# Side-chain swaps in a nanobody against a RelE/ParE toxin

The target is a type II toxin-antitoxin system RelE/ParE family toxin from Aequorivita.

Target sequence: MDFNLEFSREADIEFNTIDCFFCAIGVGARFHKDFHLQMMRIQSNPFQFQVRYGDIRIVHLKDFKYSIHYNVVNETITVLRILNQHQSY

Starting nanobody, numbered sequentially along the chain: QVQLQESGGGLVQPGGSLRLSCAASGLLFNVIGYGWFRQAPGKEREFVAMIKVSDGDTDYADSVKGRFTISRDNGKNTVYLQMDSLKPEDTAVYYCAAQQPLGRRPGRHRYRASWGQGTQVTVSS

In silico complex, binder last:
């Protein structure tokens, strides 16, 4: 089953901000690879990751401290947020 | 619109090798990456390997690092998965995938993954 994936307005802004930061410090290509891998994993089976809140599921980037928050409605995956895994310590 | 067709699956003994091929056709100009995924009976589809179109950079699942190699033939729009030192746990249907943007509306990113029909790989003693 083929799922389309789209970003919310918030996620689009967050992605652009994070991308700009990582490109500026020389690791943009690594960030893009990790992010696209996680998007492909989500698209392969969007239900493989547990619902955490409401209808929202979370997948973590492999090499960066960011998480993709998404939901699935019908055959559309919406990336809702791209958030730092920041710990409040 | 992208169409993908896998081939090269089969039955092989443990320690053996296979090379999977994925022929891509259709509107390929904006494909950003190709990947291989696999699904064993009763399990979810899992990532195996990925290759970026722009620079040829690759990534692999930990379970296949050092044994599997993804590559592309630029002239033939074909993606390969060389599988060496095969183990019974590699038994699965292997799917080729392509990811492409669907265009960008103001303030929005959209993507599509296209999938092949799969090719069976069976590793049995």
């Amino acid at each position: 089953m083929d799922f389309n994936l789209e970003f919310s307005r918030e996620a689009d802004i967050e992605f652009n901000t994070i991308d700009c930061f990582f490109c500026a410090i020389g690791v943009g290509a690594r960030f893009h690879k990790d992010f696209h891998l996680q998007m492909m994993r989500i698209q392969s089976n969007p239900f493989q990751f547990q619902v955490r809140y409401g209808d929202i599921r979370i997948v973590h980037l492999k090499d960066f401290k960011y998480s993709i928050h998404y939901n699935v409605v019908n055959e559309t995956i919406t990336v809702l947020r791209i958030l730092n895994q920041h710990q409040s310590y | 619109q992208v169409q993908l067709q896998e081939s090269g699956g089969g039955l092989v003994q443990p320690g053996g090798s296979l090379r999977l091929s994925c022929a891509a056709s259709g509107l390929l100009f904006n494909v950003i990456g190709y990947g291989w995924f696999r699904q064993a009976p009763g399990k979810e589809r899992e990532f195996v390997a990925m290759i970026k179109v722009s620079d040829g950079d690759t990534d692999y699942a930990d379970s296949v690092k050092g044994r599997f190699t993804i590559s592309r033939d630029n002239g033939k729009n074909t993606v390969y998965l060389q599988m060496d030192s095969l183990k019974p746990e590699d038994t699965a249907v292997y799917y080729c995938a392509a990811q492409q943007p669907l265009g960008r509306r103001p303030g929005r990113h959209r993507y599509r993954a296209s999938w092949g029909q799969g090719t069976q790989v069976t590793v049995s003693s």

All structures and changes in binding here come from computation, not experiment.

## Mutant 1

What does M50V, in the binder's CDR2, do to the starting design?

Result: A large predicted loss, so the start remains the reference, the best design so far. M50 rests against the target's L37 and M40; with valine, the binder cannot be placed reliably. The shorter, branched side chain may fit this hydrophobic patch poorly.

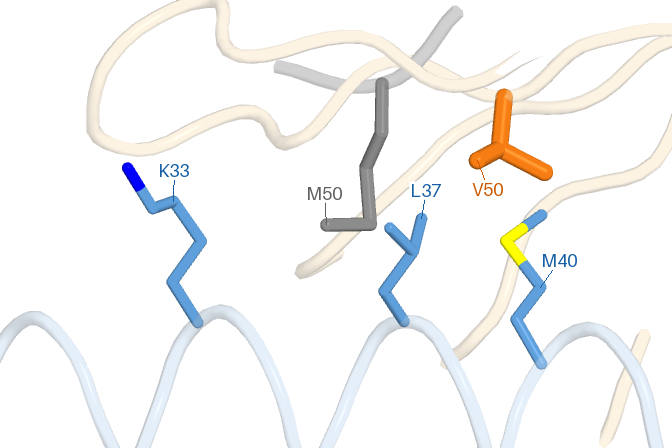
M50V near target K33, L37 and M40, with the old side chain gray, the new one orange and target residues blue. Only one of the repeated predictions is pictured each time, with dashes for its possible hydrogen bonds; some don't hold up in repeat predictions, and the text doesn't count them.

## Mutant 2

How does A113M in CDR3 fare?

Result: It is predicted to boost binding and joins the reference. Alanine meets only target Q43, while methionine also reaches M40, probably burying more nonpolar surface.

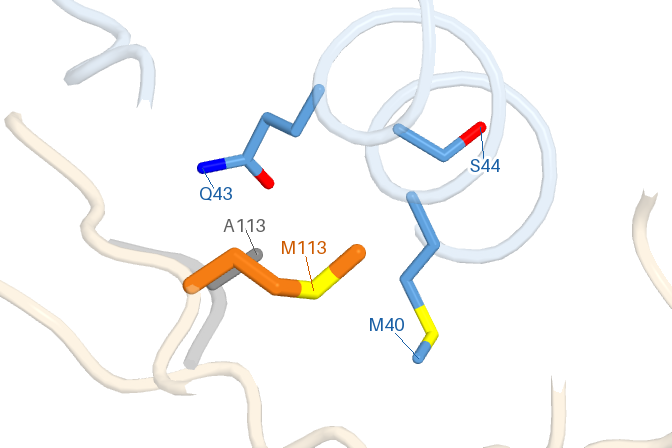
A113M beside target M40, Q43 and S44.

## Mutant 3

What follows from D57G in CDR2?

Result: A predicted gain, which is carried forward. D57 forms a salt bridge with target K33, which glycine hardly reaches. The contacts do not explain the improvement.

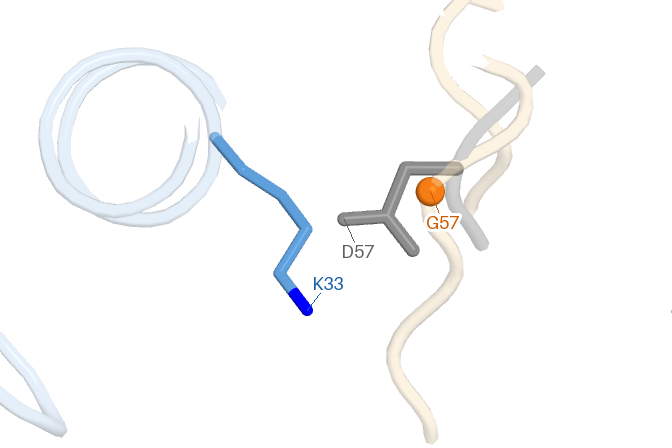
D57G beside target K33.

## Mutant 4

What happens when I32P in CDR1 accompanies R108G and Y111W in CDR3?

Result: The mutant scores far below the reference, with no dependable binding arrangement. Before the swaps, I32 touches target H36 and R108 only grazes the target. Y111 lies against target F7, H36 and M39 and pairs its backbone with L5. Tryptophan may be too bulky there, though no swap is tested separately.

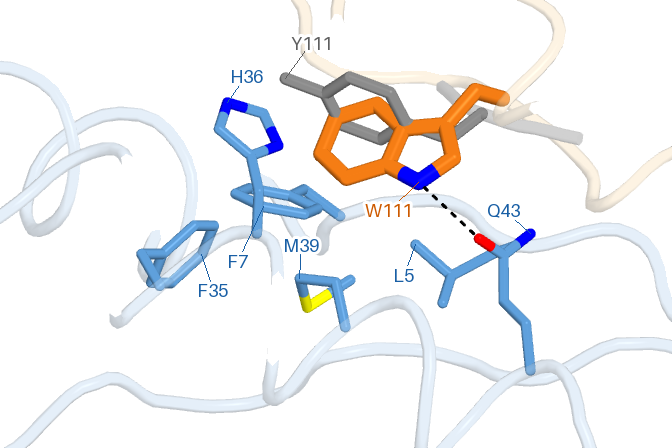
Y111W among target L5, F7, H36 and M39.

## Mutant 5

How do G33Y in CDR1 and Q99K and G107T in CDR3 compare with the reference?

Result: Together they are computed to be unfavorable. Y33 adds packing and a hydrogen bond to target H32, while position 107 stays peripheral. K99 keeps glutamine's hydrogen bond to target H36 but loses the one to Q43. Binder I32 and K52 also lose their packing, and these losses may outweigh the additions.

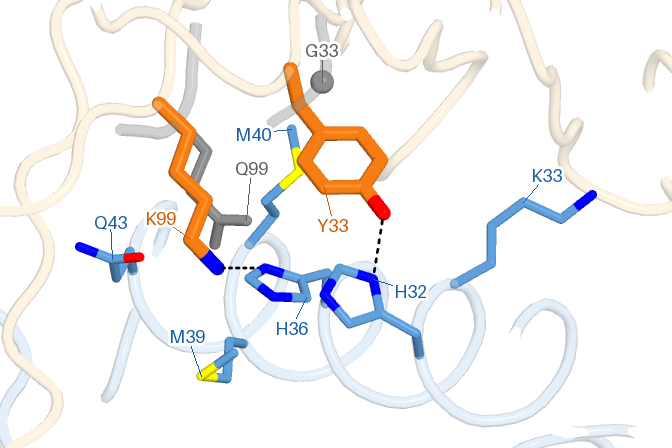
Q99K and G33Y near target H32, H36, M40 and Q43.

## Mutant 6

What is the effect of G107D with H109S, both in CDR3?

Result: The pair is predicted to diminish binding sharply. Serine keeps histidine's backbone pairing with target F7 and one hydrogen bond to D12, but no longer packs against D12 or F15. Binder Y111 also loses contact with target H36. D107 makes little contact, though its charge could be unwelcome near the target's acidic D12.

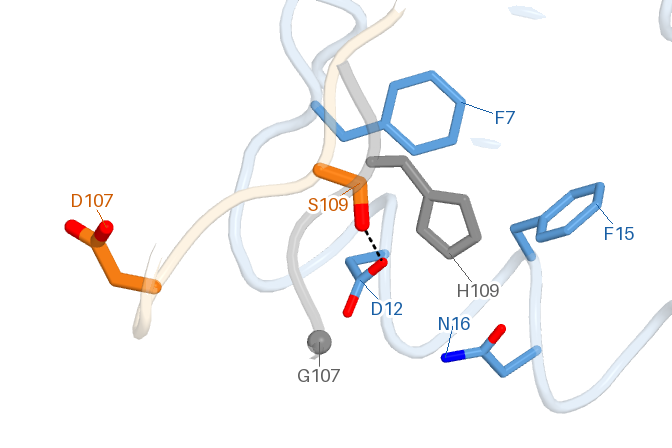
H109S and G107D near target F7, D12, F15 and N16.

## Mutant 7

What about L102H with H109I in the same loop?

Result: A large predicted loss. Position 102 loosens against target N4, and I109 merely brushes target L5 and E6, without histidine's hydrogen bonds to F7 and D12. Losing that backbone pairing is a plausible cause, but either swap could contribute.

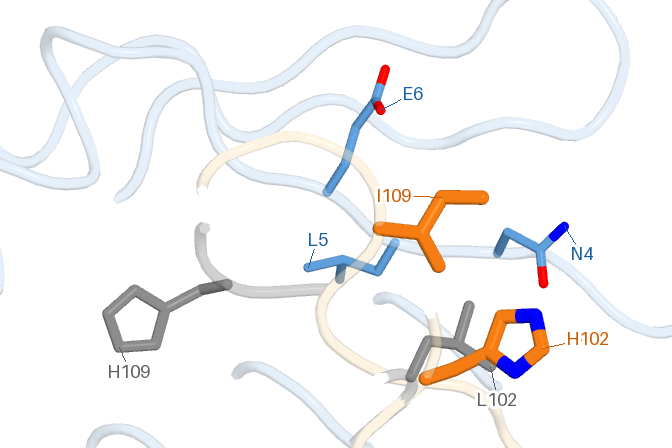
H109I and L102H near target N4, L5 and E6, with the old binder overlaid on the new pose.

## Mutant 8

Where do D55G in CDR2 and G107S and R110I in CDR3 leave the design?

Result: It scores well below the reference. R110 lies against target E6, whereas uncharged isoleucine only skims it. Positions 55 and 107 make little contact either way. Binder Q99 and Y111 both lose their hold on target H36, suggesting a wider disturbance of CDR3.

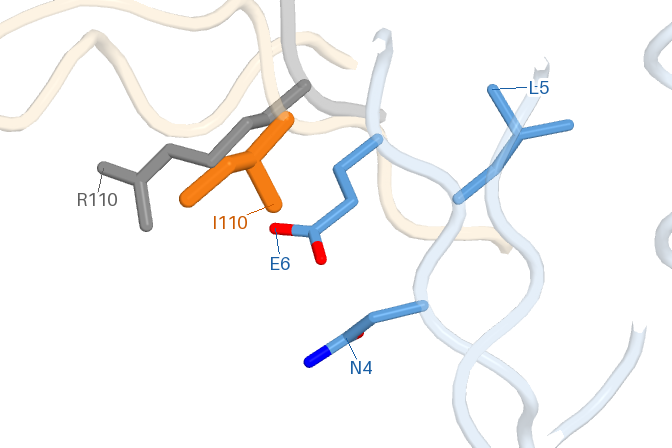
R110I beside target N4, L5 and E6.

## Mutant 9

What does D55L do on its own?

Result: It is computed to be strongly unfavorable. Aspartate and leucine both scarcely meet target A29, so the contacts leave this unexplained.

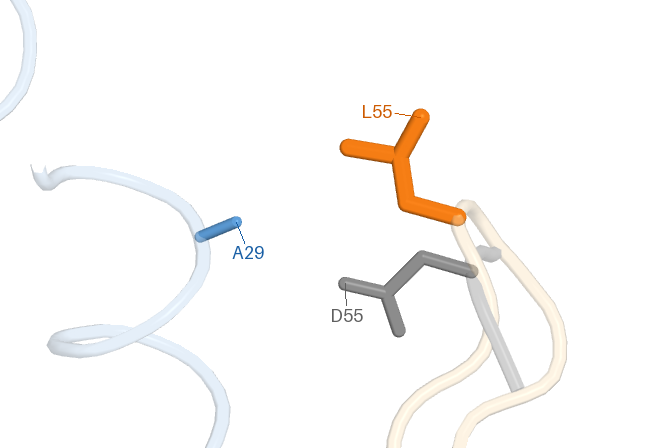
D55L beside target A29.

## Mutant 10

How does the binder respond to Y111N?

Result: The swap is predicted to diminish binding greatly, and no reliable complex emerges. Small, polar asparagine probably cannot replace the ring's packing against target F7, H36 and M39.

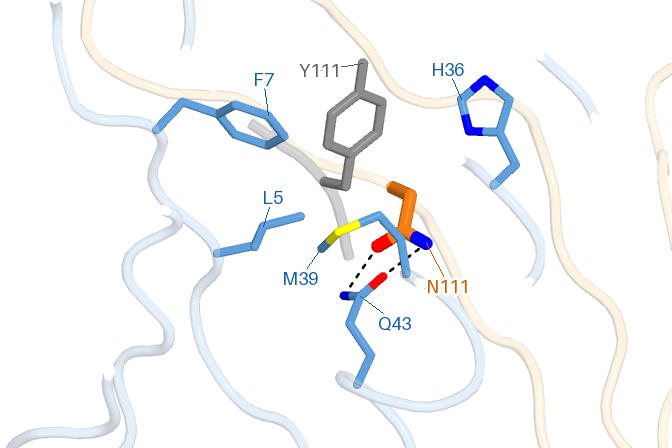
Y111N among target L5, F7, H36 and M39.

## Mutant 11

How does it respond to Y111D?

Result: Another large predicted loss, again without a trustworthy placement. Aspartate removes the ring and brings charge to a largely nonpolar site. Together, the swaps at 111 suggest a close fit for tyrosine.

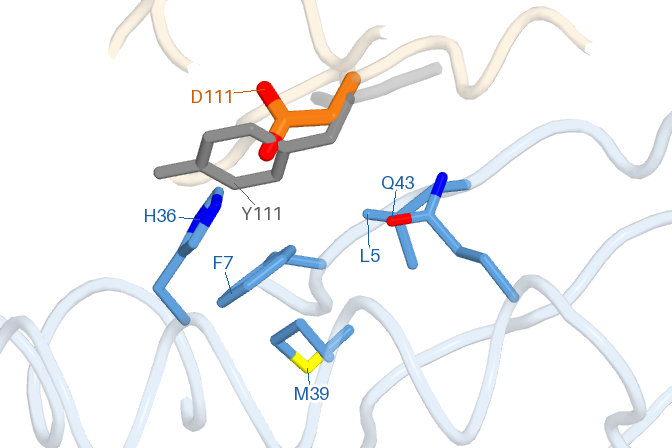
Y111D among target L5, F7, H36 and M39.

## Mutant 12

What comes of K52M in CDR2 with P106E in CDR3?

Result: This mutant scores above the reference and replaces it. K52 contacts only target K33, while methionine spreads across H32, K33 and H36 and removes a positive charge beside that lysine. Unlike proline, E106 makes slight contact with target R9, an opposite charge. Either swap could help.

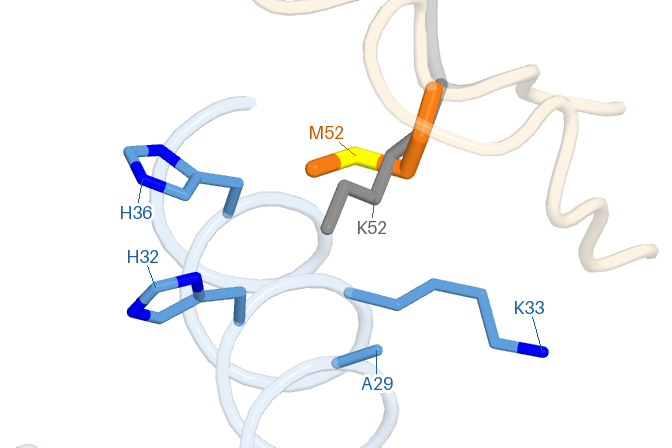
K52M near target A29, H32, K33 and H36.

## Mutant 13

How does I32P fare alongside M50I and D59L in CDR2?

Result: The combination is computed to be unfavorable. P32 still touches target H36, and I50 keeps target L37 and M40 but loses K33. L59 gains packing on K33 while giving up the salt bridge to target K62. That loss may matter, as may the broken hydrogen bond from binder Q99 to target H36.

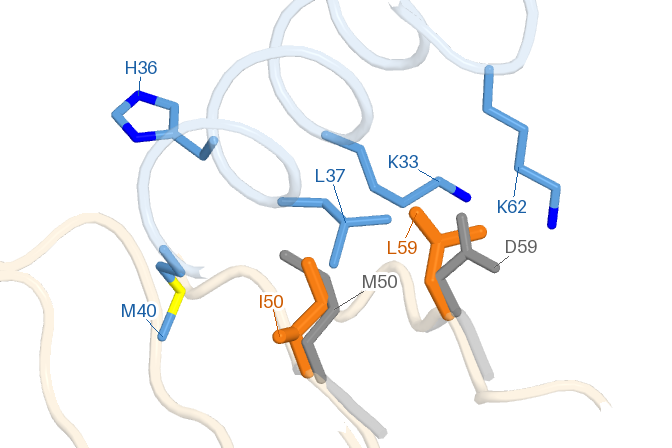
M50I and D59L near target K33, L37, M40 and K62.

## Mutant 14

What do T58S in CDR2 and R112K in CDR3 change?

Result: Predicted binding is about level, and the reference stands. Position 58 bonds to target K33 through its backbone, which serine preserves. Both side chains at 112 only graze the target.

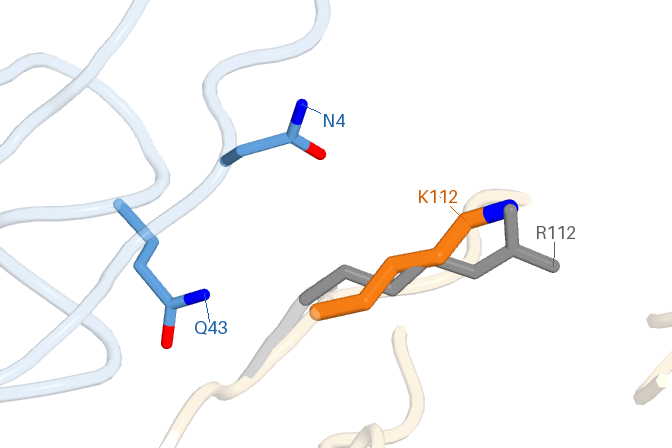
R112K near target N4 and Q43.

## Mutant 15

What happens with P101D, R104Y and H109K, all in CDR3?

Result: A predicted gain makes this the new reference. K109 keeps the backbone pairing with target F7 but drops histidine's hydrogen bonds to D12. Y104 now packs and hydrogen-bonds with D12, where arginine had no stable contact, and so may compensate. Position 101 stays off the interface, while binder R110 gains a salt bridge to target E6. No single swap can take the credit.

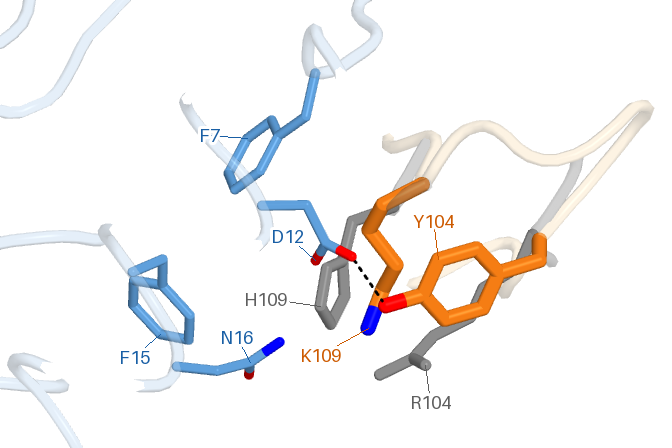
H109K and R104Y near target F7, D12, F15 and N16.

## Mutant 16

What does R112K do alone?

Result: It scores about the same as the reference and is not kept. Arginine brushes target F3, N4 and Q43, and lysine only Q43, consistent with a peripheral position that accepts either.

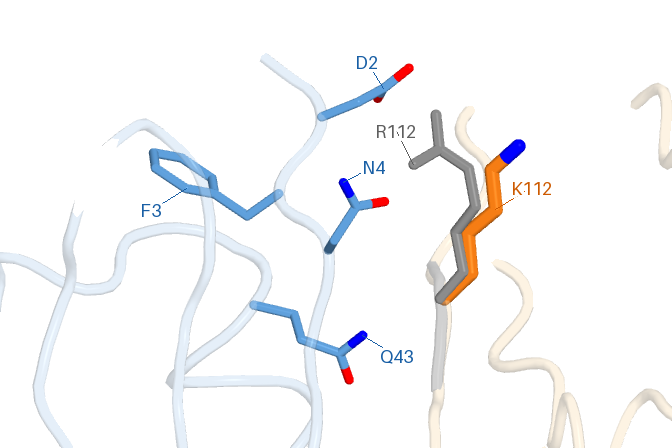
R112K near target D2, F3, N4 and Q43.

## The final design

Mutant 15 is the best overall and scores far above the start. It carries K52M, D57G, P101D, R104Y, P106E, H109K and A113M.

Final sequence: QVQLQESGGGLVQPGGSLRLSCAASGLLFNVIGYGWFRQAPGKEREFVAMIMVSDGGTDYADSVKGRFTISRDNGKNTVYLQMDSLKPEDTAVYYCAAQQDLGYREGRKRYRMSWGQGTQVTVSS

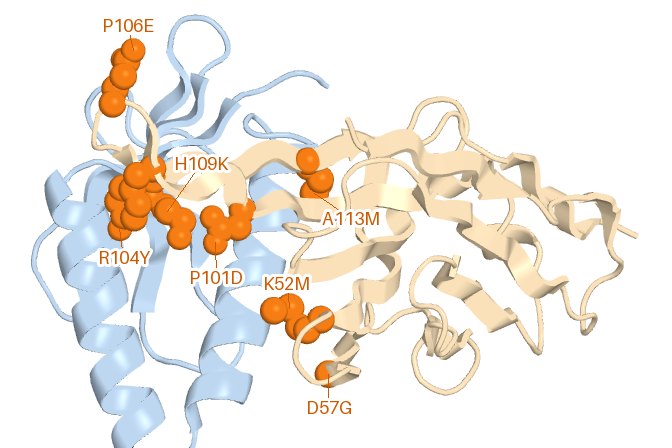
The final complex, with the target pale blue, the binder pale orange and side chains that differ from the start as orange spheres.

## What this target wants

The predictions favor hydrophobic cover along the target helix from K33 to S44. Binder methionines at 50, 52 and 113 supply it, alongside I32 and the framework aromatics F37, F47 and W115. Polar contacts accompany them: binder Q99 hydrogen-bonds to target H36 and Q43, and binder D59 pairs with target K62.

They also favor a CDR3 whose backbone at 109 and 111 pairs with the target strand at F7 and L5. Tyrosine is preferred at 111. The best design also offers target E6 an arginine at 110, and target D12 a hydrogen-bonding tyrosine at 104.

The predictions argue against replacing binder Y111, shortening M50 to valine or putting leucine at 55. Less certainly, because those swaps come in groups, they discourage giving up the polar contacts at 59, 99 and 110.